User: How does a small protein hold a site that mixes greasy helix faces, charged side chains and the polar backbone of a strand? The target is a vWA domain-containing protein from Vulcanisaeta, and the binder is an 82-residue minibinder.

Target: MLTRSRSNSKHVICVTDGRTVNSSMCIKEAVKLRRSGTTISTIAIGENSDDELLMRLSKIGGGLFIKISSIHDLGKALIMDKLHSI

Starting binder: MSELPFSPRLARELAEFARAGVPLGIDFRSDPDTDTWRLVVQAFDAERDRWRTVQVLERGPGSRAEGRAAVREALRRELRRQ

Backbone model:
Amino acid sequence: MLTRSRSNSKHVICVTDGRTVNSSMCIKEAVKLRRSGTTISTIAIGENSDDELLMRLSKIGGGLFIKISSIHDLGKALIMDKLHSI
Amino acid sequence: MSELPFSPRLARELAEFARAGVPLGIDFRSDPDTDTWRLVVQAFDAERDRWRTVQVLERGPGSRAEGRAAVREALRRELRRQ
Repeated sequence: MLTRSRSNSKHVICVTDGRTVNSSMCIKEAVKLRRSGTTISTIAIGENSDDELLMRLSKIGGGLFIKISSIHDLGKALIMDKLHSI
Repeated sequence: MSELPFSPRLARELAEFARAGVPLGIDFRSDPDTDTWRLVVQAFDAERDRWRTVQVLERGPGSRAEGRAAVREALRRELRRQ
């Protein structure tokens, strides 16, 4: 749930290795976050993630979509995302 | 002296947050009173409706501008090592 932020201009990173059953609700939440000034990047891990949804969320959020095959690459993905936003 | 990047231990901890559906964030903060800066990883605490610092990735002395430059250089260097 990404609906609350206590600061202006925040960058949120959503990481998942699975799928959601309610993609329309996820999109609505991403829109609300973006309207509040929050940017959103997404990181998909492995073959079970909902990559299409995560790509849509990152486009809505103005951030990156990063796909990695293993959790061991999460640090690199976070570094790549931070370099883009800094 | 600081070690960037995320250690295997930190990566596993962040993965546990990810599997639990906990949003993550990265924030750069500076403190002009102490002339220091830090780069932190945060996780959203839904029970308290606020972000909580999970780990300080890097910190150092200097102004906000100096800290941002130091962080950018450290992150670029680490990316090249991987």

Expert: It has to cover the greasy patches without stranding polar groups. Every structure and outcome here is computed, and none is confirmed by experiment. Each mutant is built on the incumbent, the best design so far, and compared with it.

User: Would F6W/A11R/D49S/L79R lose grip on the target?

Expert: Yes, its predicted grip loosens, and no reliable pose emerges. Binder Phe6 and Leu79 both lie against target Ile79, so extra bulk or charge may fit poorly there.

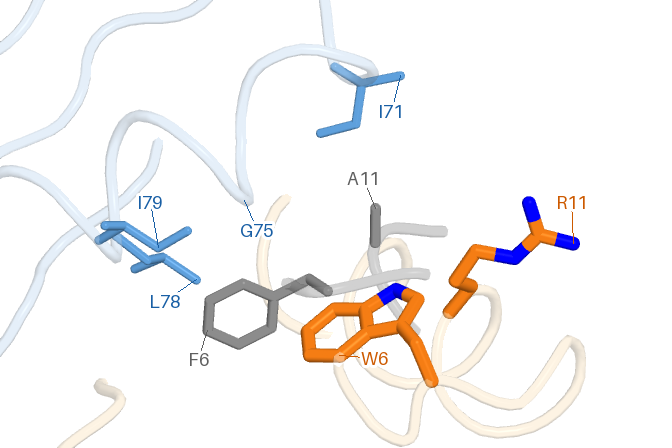
F6W and A11R overlaid on the earlier pose near target Ile71, Gly75, Leu78 and Ile79, with old side chains gray, new ones orange and target residues blue. Here and below, any dashes link polar atoms that lie close in one sampled model; the text follows the consensus of the predictions, so the two can differ.

User: Could G25F/D35G/R64E weaken the interaction?

Expert: Yes, it is predicted to, leaving the pose uncertain. Only binder Gly25, in the first strand, reaches the target, grazing His11. A ring might crowd that spot, but the swaps are untested singly.

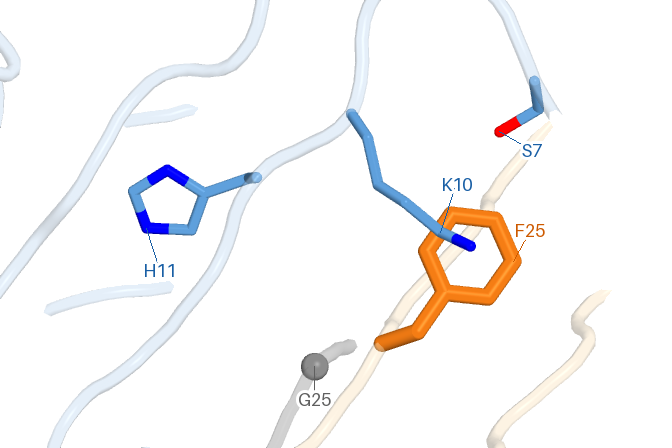
G25F overlaid on the earlier pose near target Ser7, Lys10 and His11.

User: I'm tempted to drop L14P. Would I miss a better binder?

Expert: No, predicted binding declines, with no dependable pose. Binder Leu14 only brushes target Leu74 and Leu78, but proline lacks a backbone NH and probably distorts the first helix.

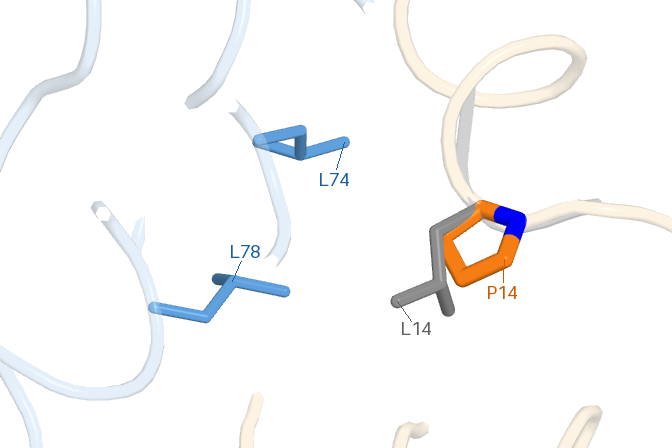
L14P beside target Leu74 and Leu78.

User: Would R72Y beat the incumbent?

Expert: Probably not; it falls short in the model, which cannot place it confidently. Arg72, in the binder's second helix, rests against target Ile86 and hydrogen-bonds to its backbone. Tyrosine presumably cannot reproduce that reach and charge.

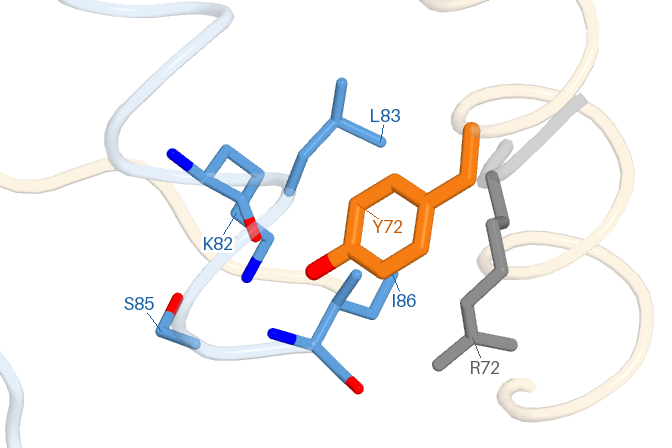
R72Y overlaid on the earlier pose near target Lys82, Leu83, Ser85 and Ile86.

User: What does R38E do to affinity?

Expert: It raises predicted affinity, making this the incumbent. Position 38, in the binder's second strand, has no steady target contact before or after, so contacts don't explain it. Less positive charge may suit the target's lysine- and arginine-rich surface.

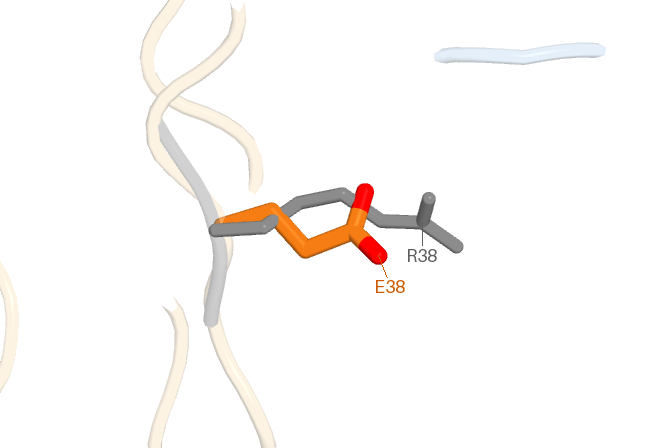
R38E with the old binder overlaid on the new pose, and no target residue close enough to draw.

User: Would A15P/I26V/R29I/Q42M loosen the grip?

Expert: Yes, the modelled grip loosens and the pose becomes doubtful. Proline could bend the helix where binder Ala15 meets target Ile71, and valine shortens binder Ile26, which contacts target Ile13 and Lys82.

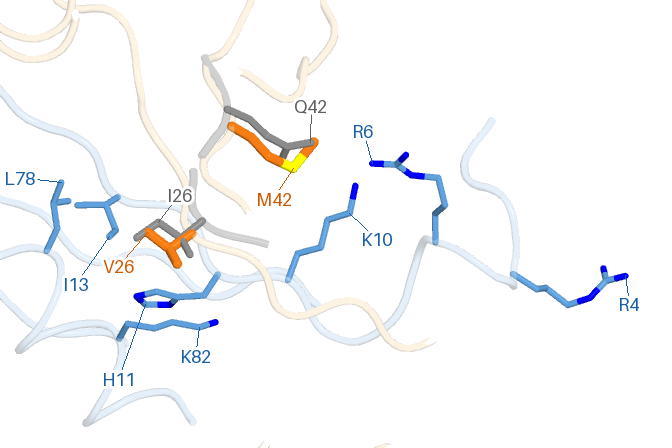
I26V and Q42M with target residues including Lys10, His11, Ile13 and Lys82.

User: Could L4V/R19M/T53L/R64M weaken binding?

Expert: Yes, weaker binding is expected, without a settled pose. The original residues touch the target lightly at most, as binder Arg19 does at target Asp17, so contacts offer little explanation.

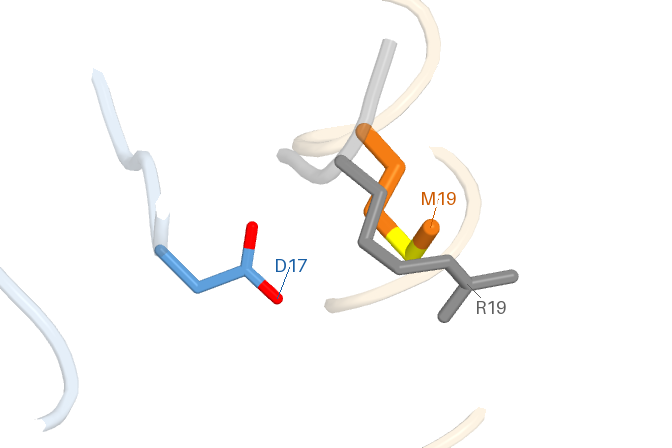
R19M beside target Asp17.

User: Would skipping L24I/G25M/F28L cost me a better binder?

Expert: No, computed binding declines and no trustworthy pose remains. All three sit in the binder's first strand, where Leu24 pairs with the backbone of target Ile13. The pairing may be disturbed, though no single swap can be blamed.

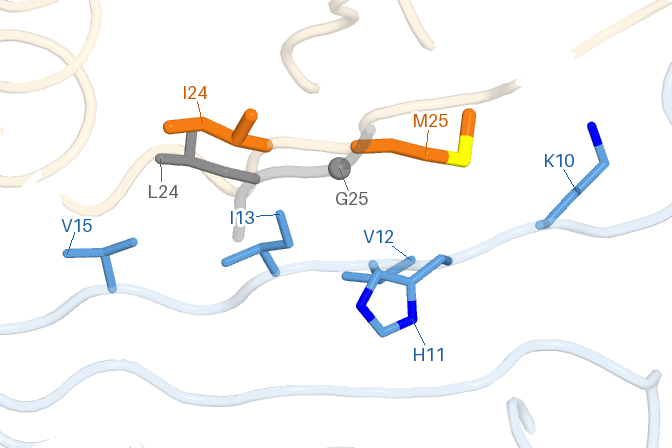
L24I and G25M along target Lys10, His11, Val12, Ile13 and Val15.

User: Would A15G/L39Y/L79V outdo the incumbent?

Expert: No, it is predicted to fall far short, with its placement unresolved. Binder Ala15 loses the methyl that meets target Ile71, and binder Leu79 shrinks beside target Lys76, Ile79, Met80 and Leu83. Glycine and valine also favor helices less.

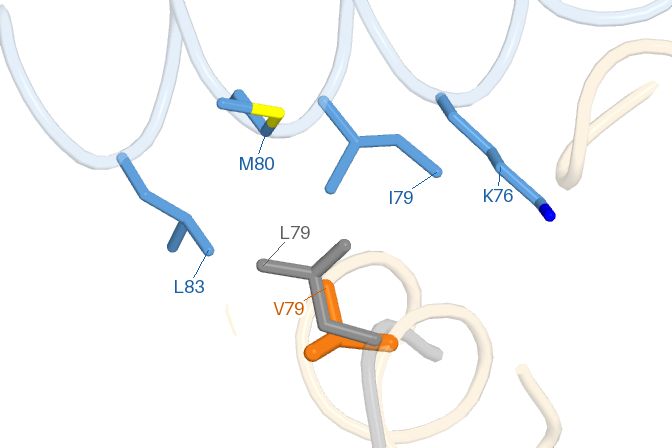
L79V facing target Lys76, Ile79, Met80 and Leu83.

User: How does A15G/R29Y/P32N/L75F affect affinity?

Expert: Predicted affinity drops, and the pose is unreliable. Binder Leu75 nestles among target Ile79, Lys82 and Leu83, where a rigid ring may not fit. The recurring A15G is another suspect.

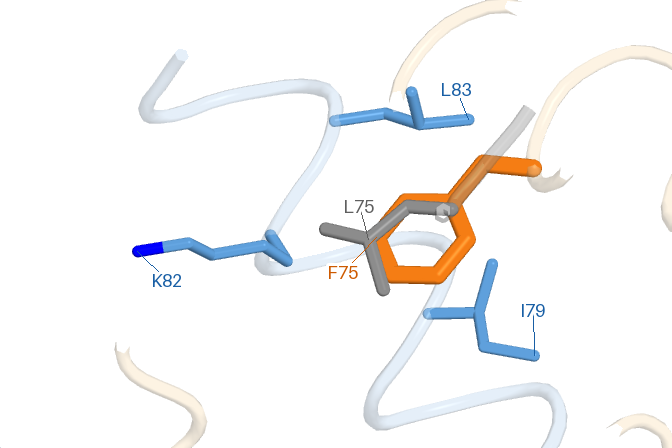
L75F among target Ile79, Lys82 and Leu83.

User: Would L24I/G25M/D27E/R64E lose grip?

Expert: No, its predicted grip tightens, and it becomes the incumbent. Binder Ile24 keeps the backbone bond to target Ile13 and adds packing against Ile13 and Leu78. Binder Met25 covers target Lys10, His11 and Val12, while binder Glu27 hydrogen-bonds to target Ser7. Binder Glu64 has no steady contact. L24I/G25M fared worse alongside F28L, so the accompanying swaps evidently matter.

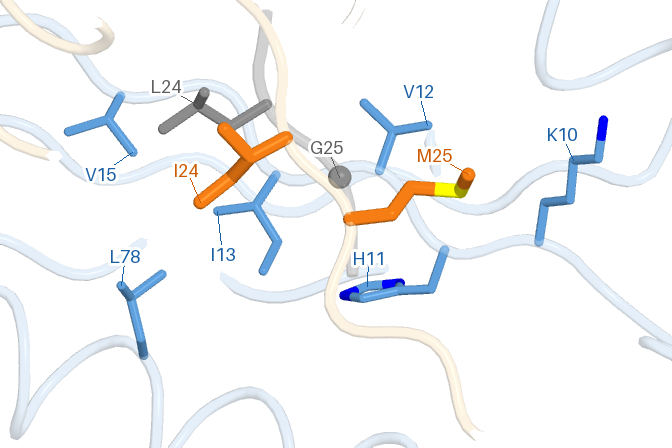
L24I and G25M with target Lys10, His11, Val12, Ile13, Val15 and Leu78.

User: Could M25R/I26L/P32K/D33N weaken the interaction?

Expert: Yes, the model has it weaker, in a shifted pose. Binder Arg25 only skims the strand that methionine covered, and binder positions 24 and 26 lose their packing against target Ile13. A new salt bridge from binder Arg19 to target Asp17 apparently cannot compensate.

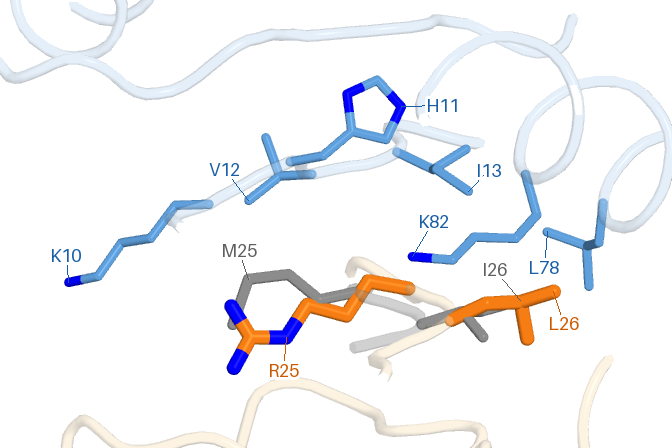
I26L and M25R near target Lys10, His11, Val12, Ile13, Leu78 and Lys82.

User: If I drop I26D/L79Q, do I miss a better binder?

Expert: Yes, keep it; predicted binding improves, and it takes over as incumbent. Binder Asp26 gives up isoleucine's greasy contacts with target Ile13 and Leu78, but forms a salt bridge with Lys82 and a backbone bond with His11. Binder Phe28 now pairs with target Ser9, while binder Gln79 retains only target Ile79. Charge and backbone pairing plausibly outweigh the lost packing, though neither swap is isolated.

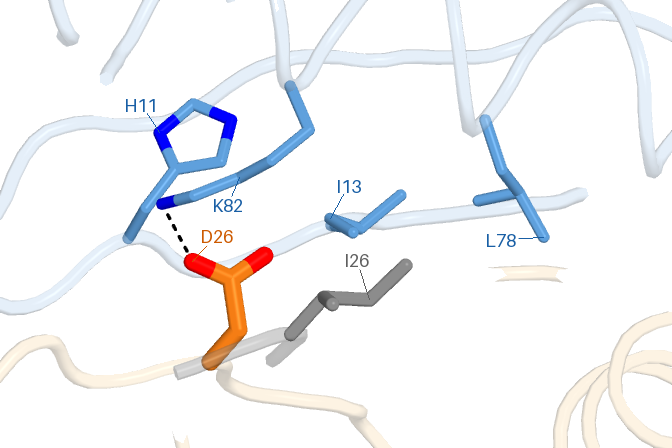
I26D with target His11, Ile13, Leu78 and Lys82.

User: Would P8D beat the incumbent?

Expert: Probably not; it is predicted to trail. Neither residue at binder position 8 holds the target, yet binder Phe6 loses target Leu78 and Ile79, and binder Ala15 loses Ile71. Proline may position the start of the first helix.

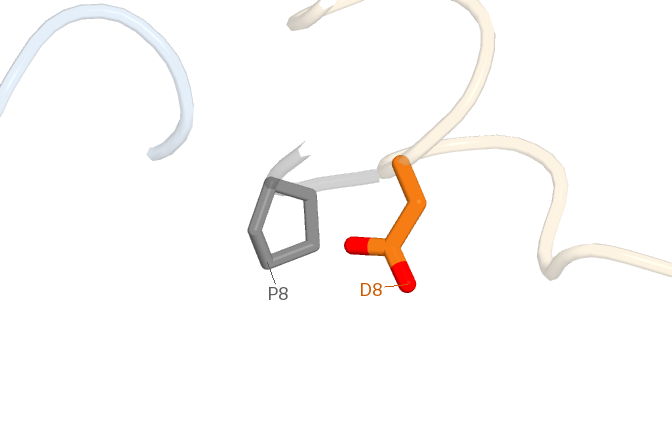
P8D with the old binder overlaid on the new pose, and no target residue close enough to draw.

User: What does F6W/I24A/R72M/R76W do to affinity?

Expert: It sharply lowers predicted affinity, leaving no credible pose. Four contacting binder residues change together: Phe6 by target Leu78, Ile24 by Ile13, Arg72 by Ile86 and Arg76 by Leu83. Methionine cannot supply Arg72's hydrogen bond, but that is only one possible cause.

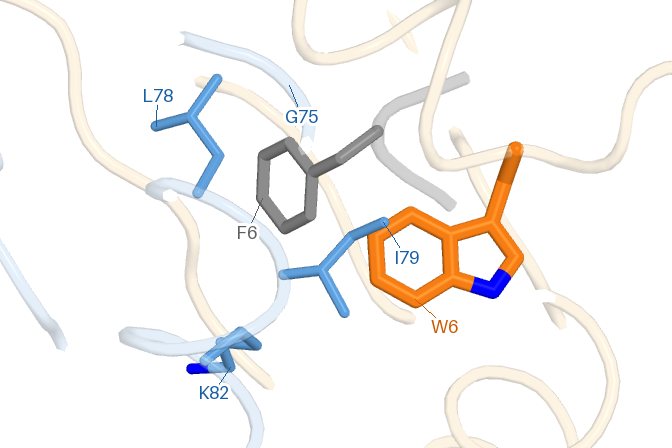
F6W overlaid on the earlier pose near target Gly75, Leu78, Ile79 and Lys82.

User: Would E16D/M25G/R50E lose grip?

Expert: No, the computed grip tightens, giving a new incumbent. Restoring binder Gly25 sacrifices methionine's packing, but binder Ile24 regains target Ile13, and binder Gln42 and Trp51 engage target Lys10. Glycine may let these neighbors settle closer. Binder positions 16 and 50 stay out of contact, though R50E could help through overall charge.

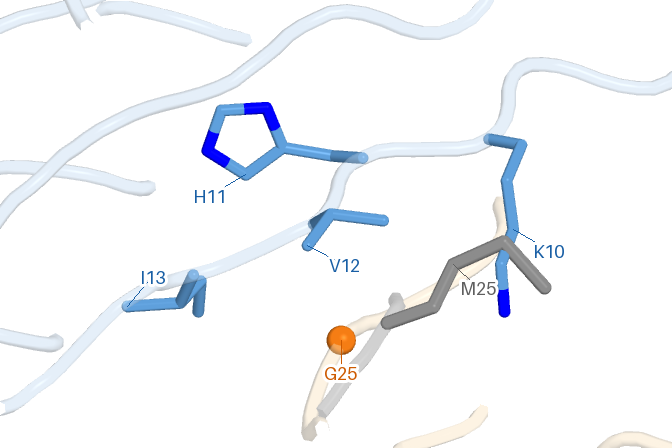
M25G beside target Lys10, His11, Val12 and Ile13.

User: Could D26E/E27K/F28K/E78K weaken binding?

Expert: Yes, greatly in the prediction, with no convincing pose. Binder Glu27 lies against target Asn8 and Lys10, so lysine there may be repelled. The mutant also lengthens the binder's Asp26, partner of target Lys82, and puts positive charge where its Phe28 and Glu78 meet target Ile86 and Ile79.

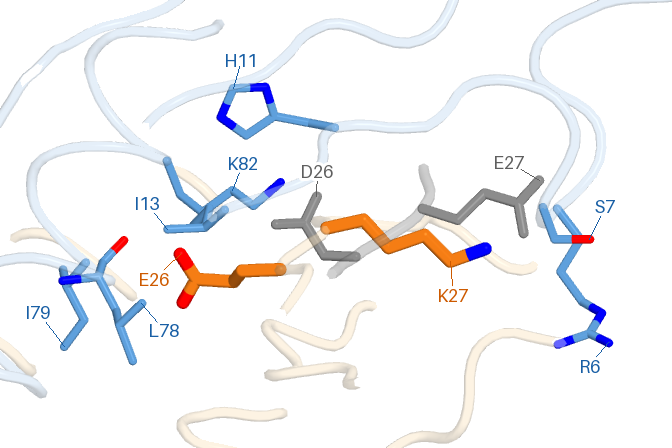
D26E and E27K with target residues including Arg6, Ser7, His11 and Lys82.

User: Would leaving out G25M/F28L mean missing a better binder?

Expert: No, modelled binding declines. Binder Met25 contacts target Lys10 and Val12, but binder Ile24 loses its packing against Ile13. Binder Leu28 keeps the backbone bond to target Ser9 without reaching Ile86 as the ring did, and binder Asp31 loses its salt bridge to target Arg6.

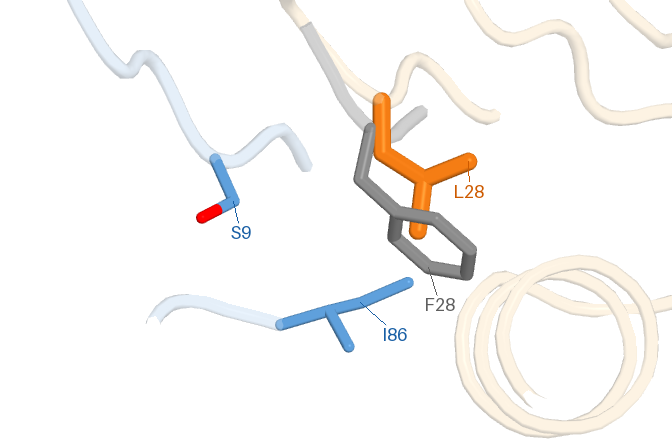
F28L near target Ser9 and Ile86.

User: Would F6Y beat the incumbent?

Expert: Probably not; they are predicted to be about even, so the incumbent stays. In the binder's opening loop, Tyr6 keeps target Leu78 and Ile79 but loses Lys82. The added hydroxyl seems tolerated without helping.

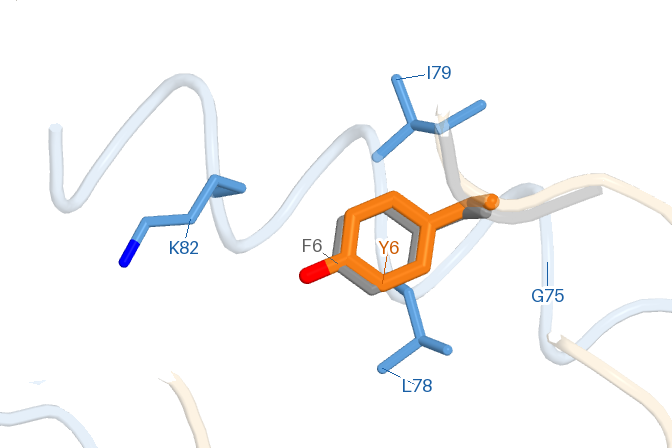
F6Y beside target Gly75, Leu78, Ile79 and Lys82.

User: Which design is best overall?

Expert: The one carrying E16D/L24I/I26D/D27E/R38E/R50E/R64E/L79Q. It is predicted to bind far better than the start, with a confidently modelled interface.

Final binder: MSELPFSPRLARELADFARAGVPIGDEFRSDPDTDTWELVVQAFDAERDEWRTVQVLERGPGSEAEGRAAVREALRREQRRQ

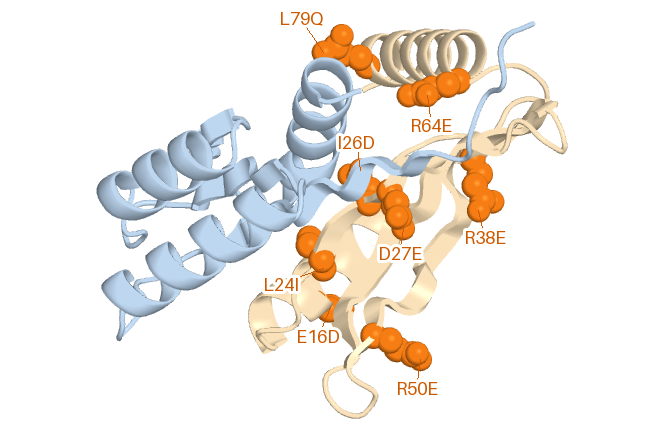
The final complex, with the target pale blue, the binder pale orange and side chains that differ from the start as orange spheres.

User: So what does this target want from a binder?

Expert: The predictions favor a strand that pairs through binder positions 24, 26, 28 and 30 with the backbone of target Ile13, His11, Ser9 and Ser7. Along it, they favor a branched hydrophobe at 24, probably glycine at 25, an aromatic ring at 28, and acids at 26, 27 and 31 near target Lys82, Lys10 and Arg6.

Against the target's helical side, they favor binder phenylalanine or tyrosine at 6, alanine at 15, leucine at 75, and arginine at 72 to bond with the backbone of target Ile86. They disfavor proline at binder position 14, aspartate in place of Pro8 and, less certainly, tryptophan at 6 or positive charge along the pairing strand. Many of these preferences come from grouped swaps, so they are firmer as a pattern than one by one.